A minibinder against a Pseudomonas DUF4376 domain-containing protein

The starting design is a 65-residue minibinder that lays two helices and an N-terminal loop against a mostly helical face of its target, a DUF4376 domain-containing protein from Pseudomonas. The structures and the changes in binding are all computed, and none is measured.

The target sequence is: MTDFVNKASGAVLTPEEFRARFDGLMLPEHPENHQLKGTAADGWAVLELDPKPDDGYTPGPIRQEDGRFIQSWLPPVLTPEQWLGRIAARRYQAEISGTTIDGIPLDTGRDSQGLITGAAVQAIIDPAYSLHWKTSAGFVELTGQQILGVASMVRAHVQACFNREAVLLGAVADGSITAEMLEEGWPV

The starting binder, our first baseline, is: QSFKFNPYLTSSEAYQQNIIEQLKFILELPEVSKELLEAVDHWKLMSDDNPEMRELSIKVLKKFS

A model of the two together, with the target as the first chain:
Amino acid sequence: MTDFVNKASGAVLTPEEFRARFDGLMLPEHPENHQLKGTAADGWAVLELDPKPDDGYTPGPIRQEDGRFIQSWLPPVLTPEQWLGRIAARRYQAEISGTTIDGIPLDTGRDSQGLITGAAVQAIIDPAYSLHWKTSAGFVELTGQQILGVASMVRAHVQACFNREAVLLGAVADGSITAEMLEEGWPV
Amino acid sequence: QSFKFNPYLTSSEAYQQNIIEQLKFILELPEVSKELLEAVDHWKLMSDDNPEMRELSIKVLKKFS
């Protein structure tokens, strides 16, 4: 048996509460809206349910469709731990998605981060160090100074990703985190 | 005694092992530049799956900070 809703107020009663409120009514076990009309329960309707998308969903607004009253569902509220996991995953995706600086695309995947930073350290230790870097257009020779420049730009991108993650962790801690915030503020 | 980083490595294990060897070399230096420490700090950020790389990065940052 489903709940009942007051058409004017939106108040909801369980079947038990409804039977207690309207104790003198002769209603069938599964009332229909037309059976309430013209009785002491006039102004009430059977509350129908949208299919529940998942166990974590909570009751949302009740809508009216062709005289029917239908319970909608709202998405679940995430725990702090669930937020932390989603934030870390989103930061990792931003971190590895590449960046473009002054029209120059840079690969920021973890392998590329490791290779360019390793090359940068070698260039600091050995001033004559240079390398041929494979690009889509072929190999390009990079001087030590150019290697340091590329490494600096990749680091700035990665650091910006971690800085955004830290801001979002603060929002989790103070309860202000939203799904919209998770998609904003990442470097590109 | 100079370690030469291999820029053509094709696996994460290989470049991570090269970074570990660079970190060991850096620990033996009397002093290091700010730019080198910035690269080491970057290695700390990206070492979530490699405890040895992370521990050595922290050790370098502590020694020279």

The binder's first helix runs Y15, I19, Q22 and F25 along the target helix spanning R110 to I125, where G114 and G118 leave the backbone exposed. Its second helix sets H42 and W43 against target T117 and reaches across to target R155 and F162. Binder D41 and D48 form salt bridges with target R155 and R110, respectively.

The first candidate combines K to L at position 4, Q to H at position 22 and D to F at position 48. In the baseline, K4 grazes target Q122, Q22 hydrogen-bonds to the backbone of target G118 and rests on V121, and D48 pairs with target R110. The predicted verdict on binding is that it worsens sharply. No reliable pose emerges. Losing the salt bridge and disturbing the backbone bond could both matter, but I can't apportion the blame.

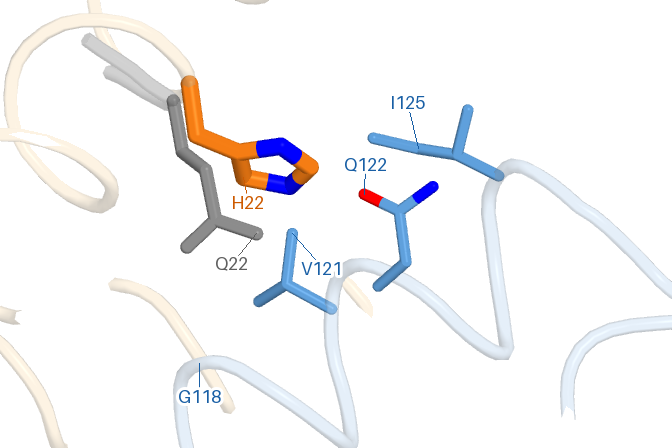
Q to H at position 22, laid onto the baseline pose, with the old side chain gray, the new one orange and target G118, V121, Q122 and I125 blue. Each close-up shows one of several predicted models, with close polar atoms joined by dashes; some don't hold up in repeat predictions, and the text doesn't count them.

Next is Q to L at position 22 alone, replacing the amide that bonds to target G118. The way I see it, this is a loss for predicted binding. Leucine only brushes target G118 and V121 and has no side-chain group to bond with the backbone, which suggests the polar contact is worth more here than extra hydrophobicity.

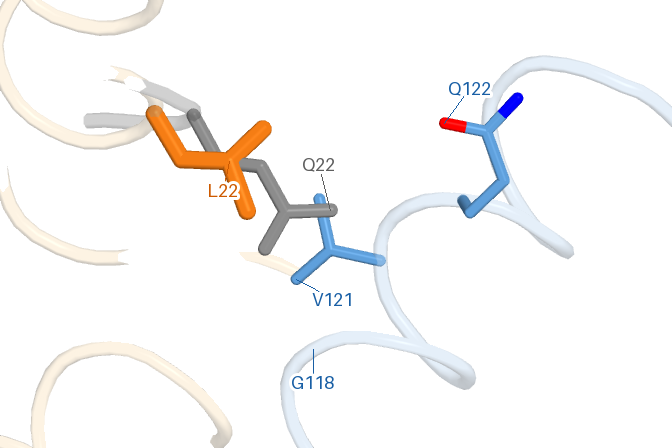
Q to L at position 22, beside target G118, V121 and Q122.

L to V at position 45 shortens a second-helix residue that leans on target F162. Modelled binding deteriorates. Valine still meets that ring, while binder Y15 trades its packing against target R110 for a hydrogen bond to D111. The contacts don't really explain the loss, though valine's shorter reach and lower helix propensity may contribute.

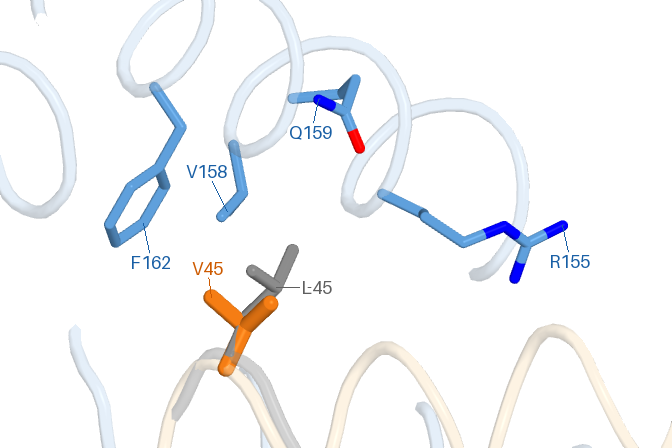
L to V at position 45, with target R155, V158, Q159 and F162.

E to Y at position 35 puts an aromatic ring where the glutamate just skims target I124. Against the baseline, this candidate is predicted to bind worse. It can't be placed on the target with confidence, so the reason stays open, but even a residue with so little contact is evidently not free to vary.

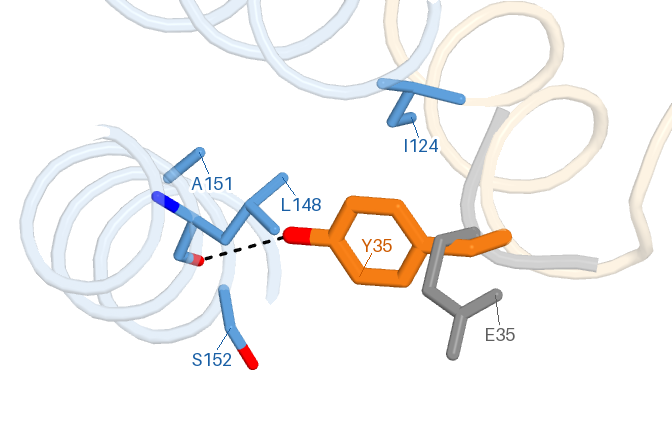
E to Y at position 35, near target I124, L148, A151 and S152.

E to D at position 38 trims a residue that lies against target R155 and hydrogen-bonds to it through the binder backbone. The computed verdict is that binding holds steady. Aspartate keeps both interactions and adds a salt bridge to the same arginine, perhaps worth little in competition with water. The glutamate stays.

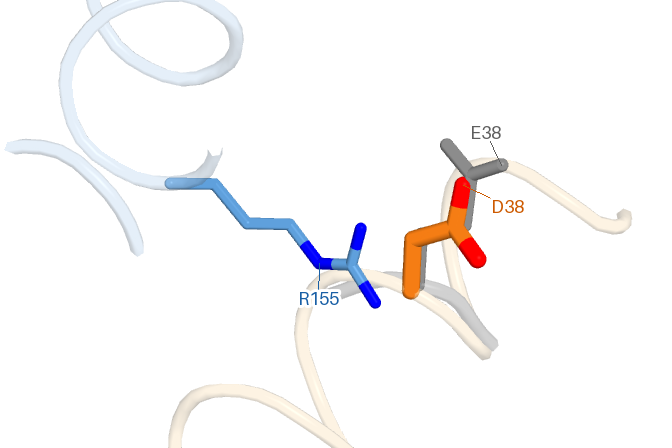
E to D at position 38, next to target R155.

Y to F at position 8 removes the hydroxyl from a loop residue that hydrogen-bonds to the backbone of target H132. I read this as a non-event for predicted binding. Phenylalanine makes no lasting contact with the target, so that bond seems dispensable. The starting design remains the baseline.

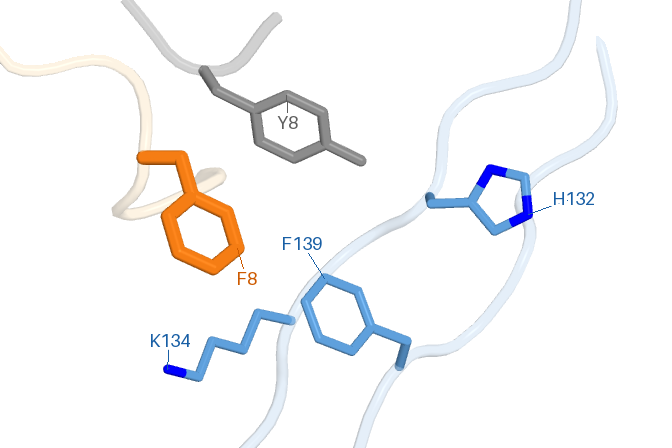
Y to F at position 8, with target H132, K134 and F139.

A to M at position 39 lengthens a second-helix residue that scarcely reaches target V121. Predicted binding improves greatly. Methionine lies against target T117, A120, V121, A151 and R155, and binder L36 now meets target V121 too. Binder E38 swaps its earlier contacts with target R155 for a salt bridge, while binder D41 loses its own. Most likely the flexible, nonpolar chain fills a hollow between the target helices that alanine leaves empty. This becomes the baseline.

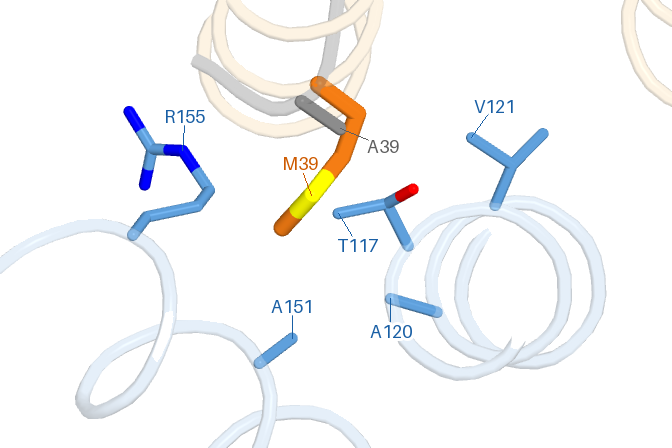
A to M at position 39, with target T117, A120, V121, A151 and R155.

H to F at position 42 exchanges a ring that hydrogen-bonds to target Q113 and sits against T117, R155 and V158. Compared with the baseline, it is expected to bind far worse. The binder adopts a different pose, in which phenylalanine has no consistent contact with the target. I suspect the site needs histidine's polar nitrogens, its compact shape, or both.

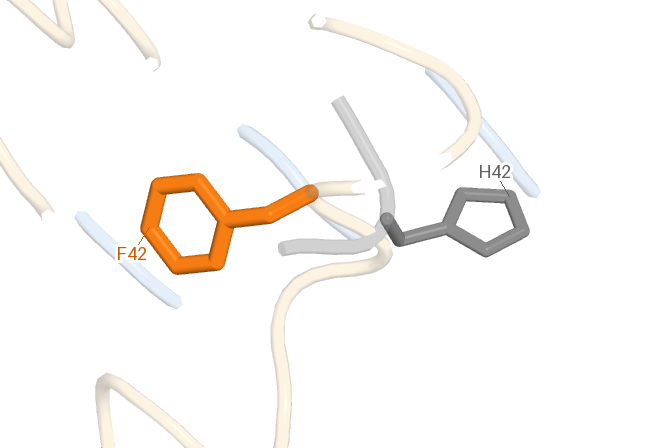
H to F at position 42, with the baseline binder laid onto the candidate's pose.

I to S at position 19 changes the first-helix residue that covers target G114. The modelled verdict is weaker binding. Serine makes no sustained contact, and other interactions slip, including the hydrogen bond from binder W43 to target T117. Since glycine offers no side chain, the binder probably has to supply the bulk that closes this gap.

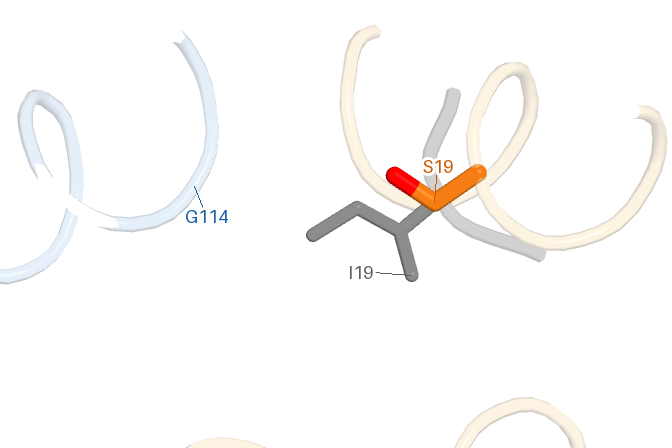
I to S at position 19, opposite target G114.

Another candidate carries F to N at position 3, Y to Q at position 15 and E to D at position 38. In the baseline, the F3 backbone bonds to target Q122, Y15 lies over target R110, D111 and G114, and E38 pairs with target R155. To my eye, the set leaves predicted binding about where it is. N3 loses hold of the target, Q15 rests on target D111 and bonds to its backbone, and D38 meets target R155 through packing and a backbone bond. These positions may be tolerant, or the effects may cancel. None of the edits is kept.

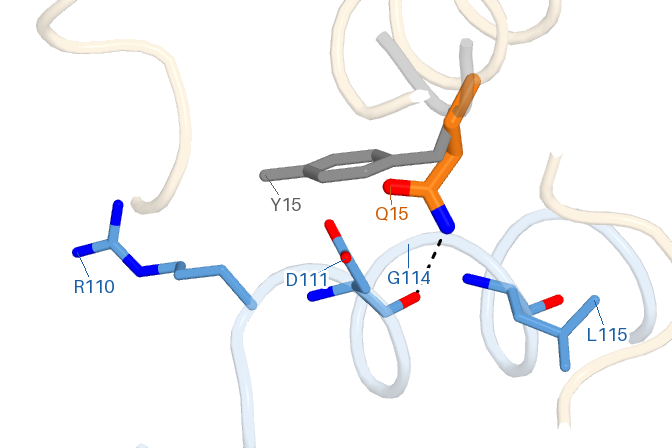
Y to Q at position 15, with target R110, D111, G114 and L115.

W to F at position 43 shrinks an aromatic that hydrogen-bonds to target T117 and presses on both T117 and V121. Computed binding improves. Phenylalanine gives up the bond, keeps the packing and also settles against target G118. Elsewhere, binder Y15 gains contacts with target D111 and L115, and binder E38 loses its salt bridge. The smaller ring plausibly seats better on this shallow stretch of helix. F43 joins M39 in the baseline.

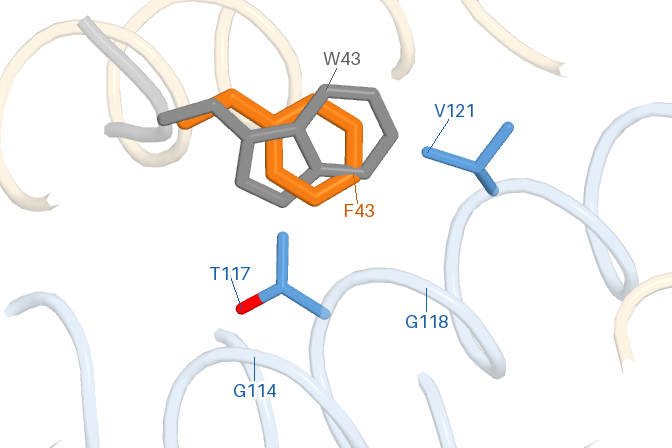
W to F at position 43, with target G114, T117, G118 and V121.

Now Y to H at position 15, H to R at position 42 and F to Q at position 43 come together. Y15 bonds to target R110 and D111 and covers G114 and L115, H42 bonds to target Q113 and lies against T117, R155 and V158, and F43 covers target T117, G118 and V121. Relative to the baseline, the combination is predicted to bind far worse. There is no trustworthy pose to inspect. Arginine close to target R155, or a polar amide replacing the phenyl ring, could be responsible, but neither is tested alone.

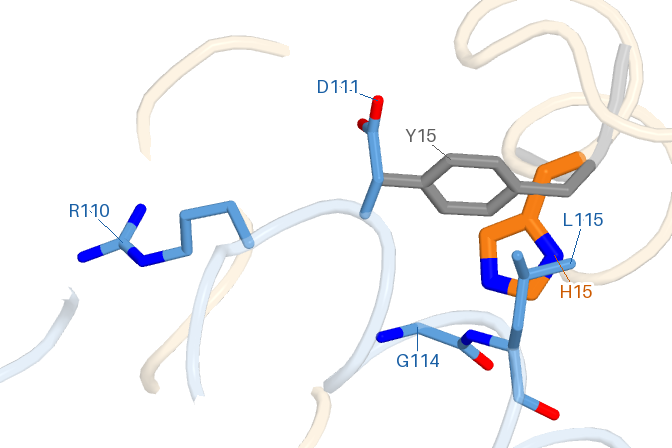
Y to H at position 15, laid onto the baseline pose beside target R110, D111, G114 and L115.

L to Q at position 36 puts an amide where leucine touches target V121 and I124. The verdict is a steep fall in predicted binding. The binder finds no well-defined placement. Both target side chains are pure hydrocarbon, so glutamine would presumably shed water there without finding a hydrogen-bond partner in return.

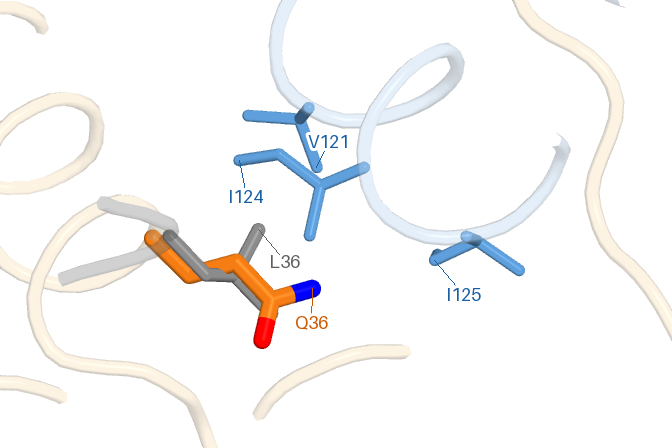
L to Q at position 36, with target V121, I124 and I125.

H to L at position 42 places an aliphatic chain where histidine bonds to target Q113 and nestles among T117, R155 and V158. As I see it, this is a large loss for modelled binding. No dependable pose results. With phenylalanine also faring badly, and arginine too as part of a combination, I infer that the site favors histidine's particular pairing of shape and hydrogen bonding.

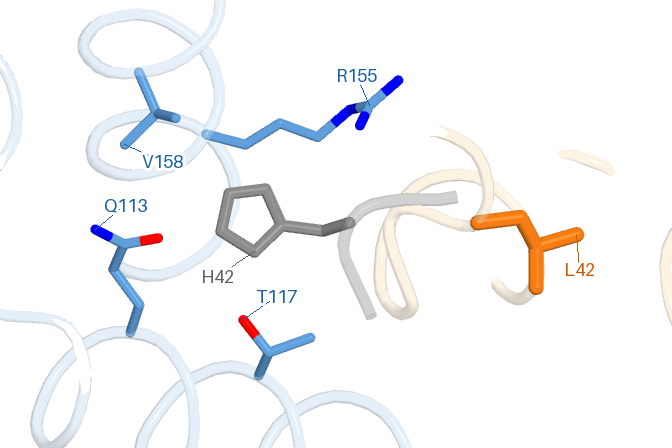
H to L at position 42, laid onto the baseline pose beside target Q113, T117, R155 and V158.

Then come K to D at position 4, Y to I at position 15 and S to I at position 33. In this baseline, K4 rests on target Y129, Y15 bonds to target R110 and D111 while covering G114 and L115, and S33 only grazes target I124. Predicted binding improves, and all three edits are kept. D4 just brushes target Q122, I15 keeps the packing against target D111, G114 and L115 without the hydrogen bonds, and I33 rests on target I124. Binder I26 also reaches target V121, while the N-terminal loop gives up some contacts around target Y129 to H132. Added nonpolar contact is a reasonable explanation, though no single edit can take the credit.

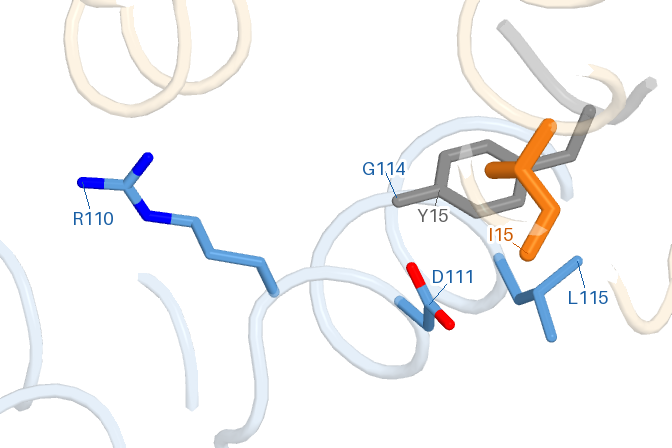
Y to I at position 15, with target R110, D111, G114 and L115.

That candidate is the best of the series, differing from the start by D4, I15, I33, M39 and F43. Its interface is modelled with confidence, and it is predicted to bind far better than the starting design.

Its sequence is: QSFDFNPYLTSSEAIQQNIIEQLKFILELPEVIKELLEMVDHFKLMSDDNPEMRELSIKVLKKFS

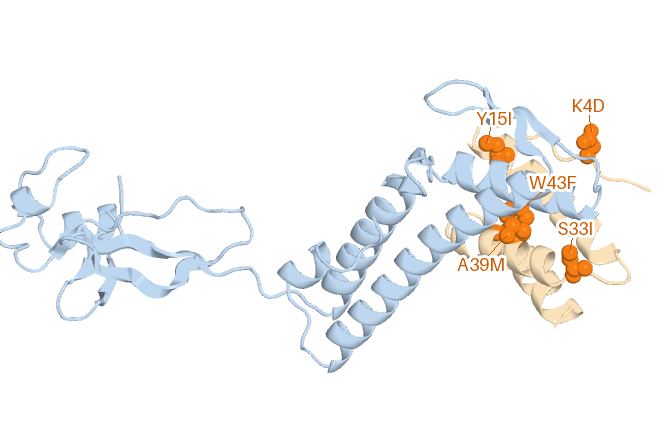
The whole final complex, with the target pale blue, the binder pale orange and the side chains that differ from the start as orange spheres.

What the predictions favor against this target is close nonpolar cover of the helix from G114 to I124. On the binder, that means a long, flexible methionine at 39 reaching toward target A151, phenylalanine over tryptophan at 43, leucine at 36 and isoleucine at 19, with leucine at 45 extending the contact to target F162. Within that surface, they favor keeping glutamine at 22 for the backbone of target G118, and histidine at 42 for target Q113. Isoleucines at 15 and 33 and aspartate at 4 are supported only as a set, while 8 and 38 accept conservative edits.

The predictions argue against making binder positions 19 or 36 polar, trading 22 or 42 for a hydrophobic residue, shortening 45 to valine, or putting tyrosine at 35.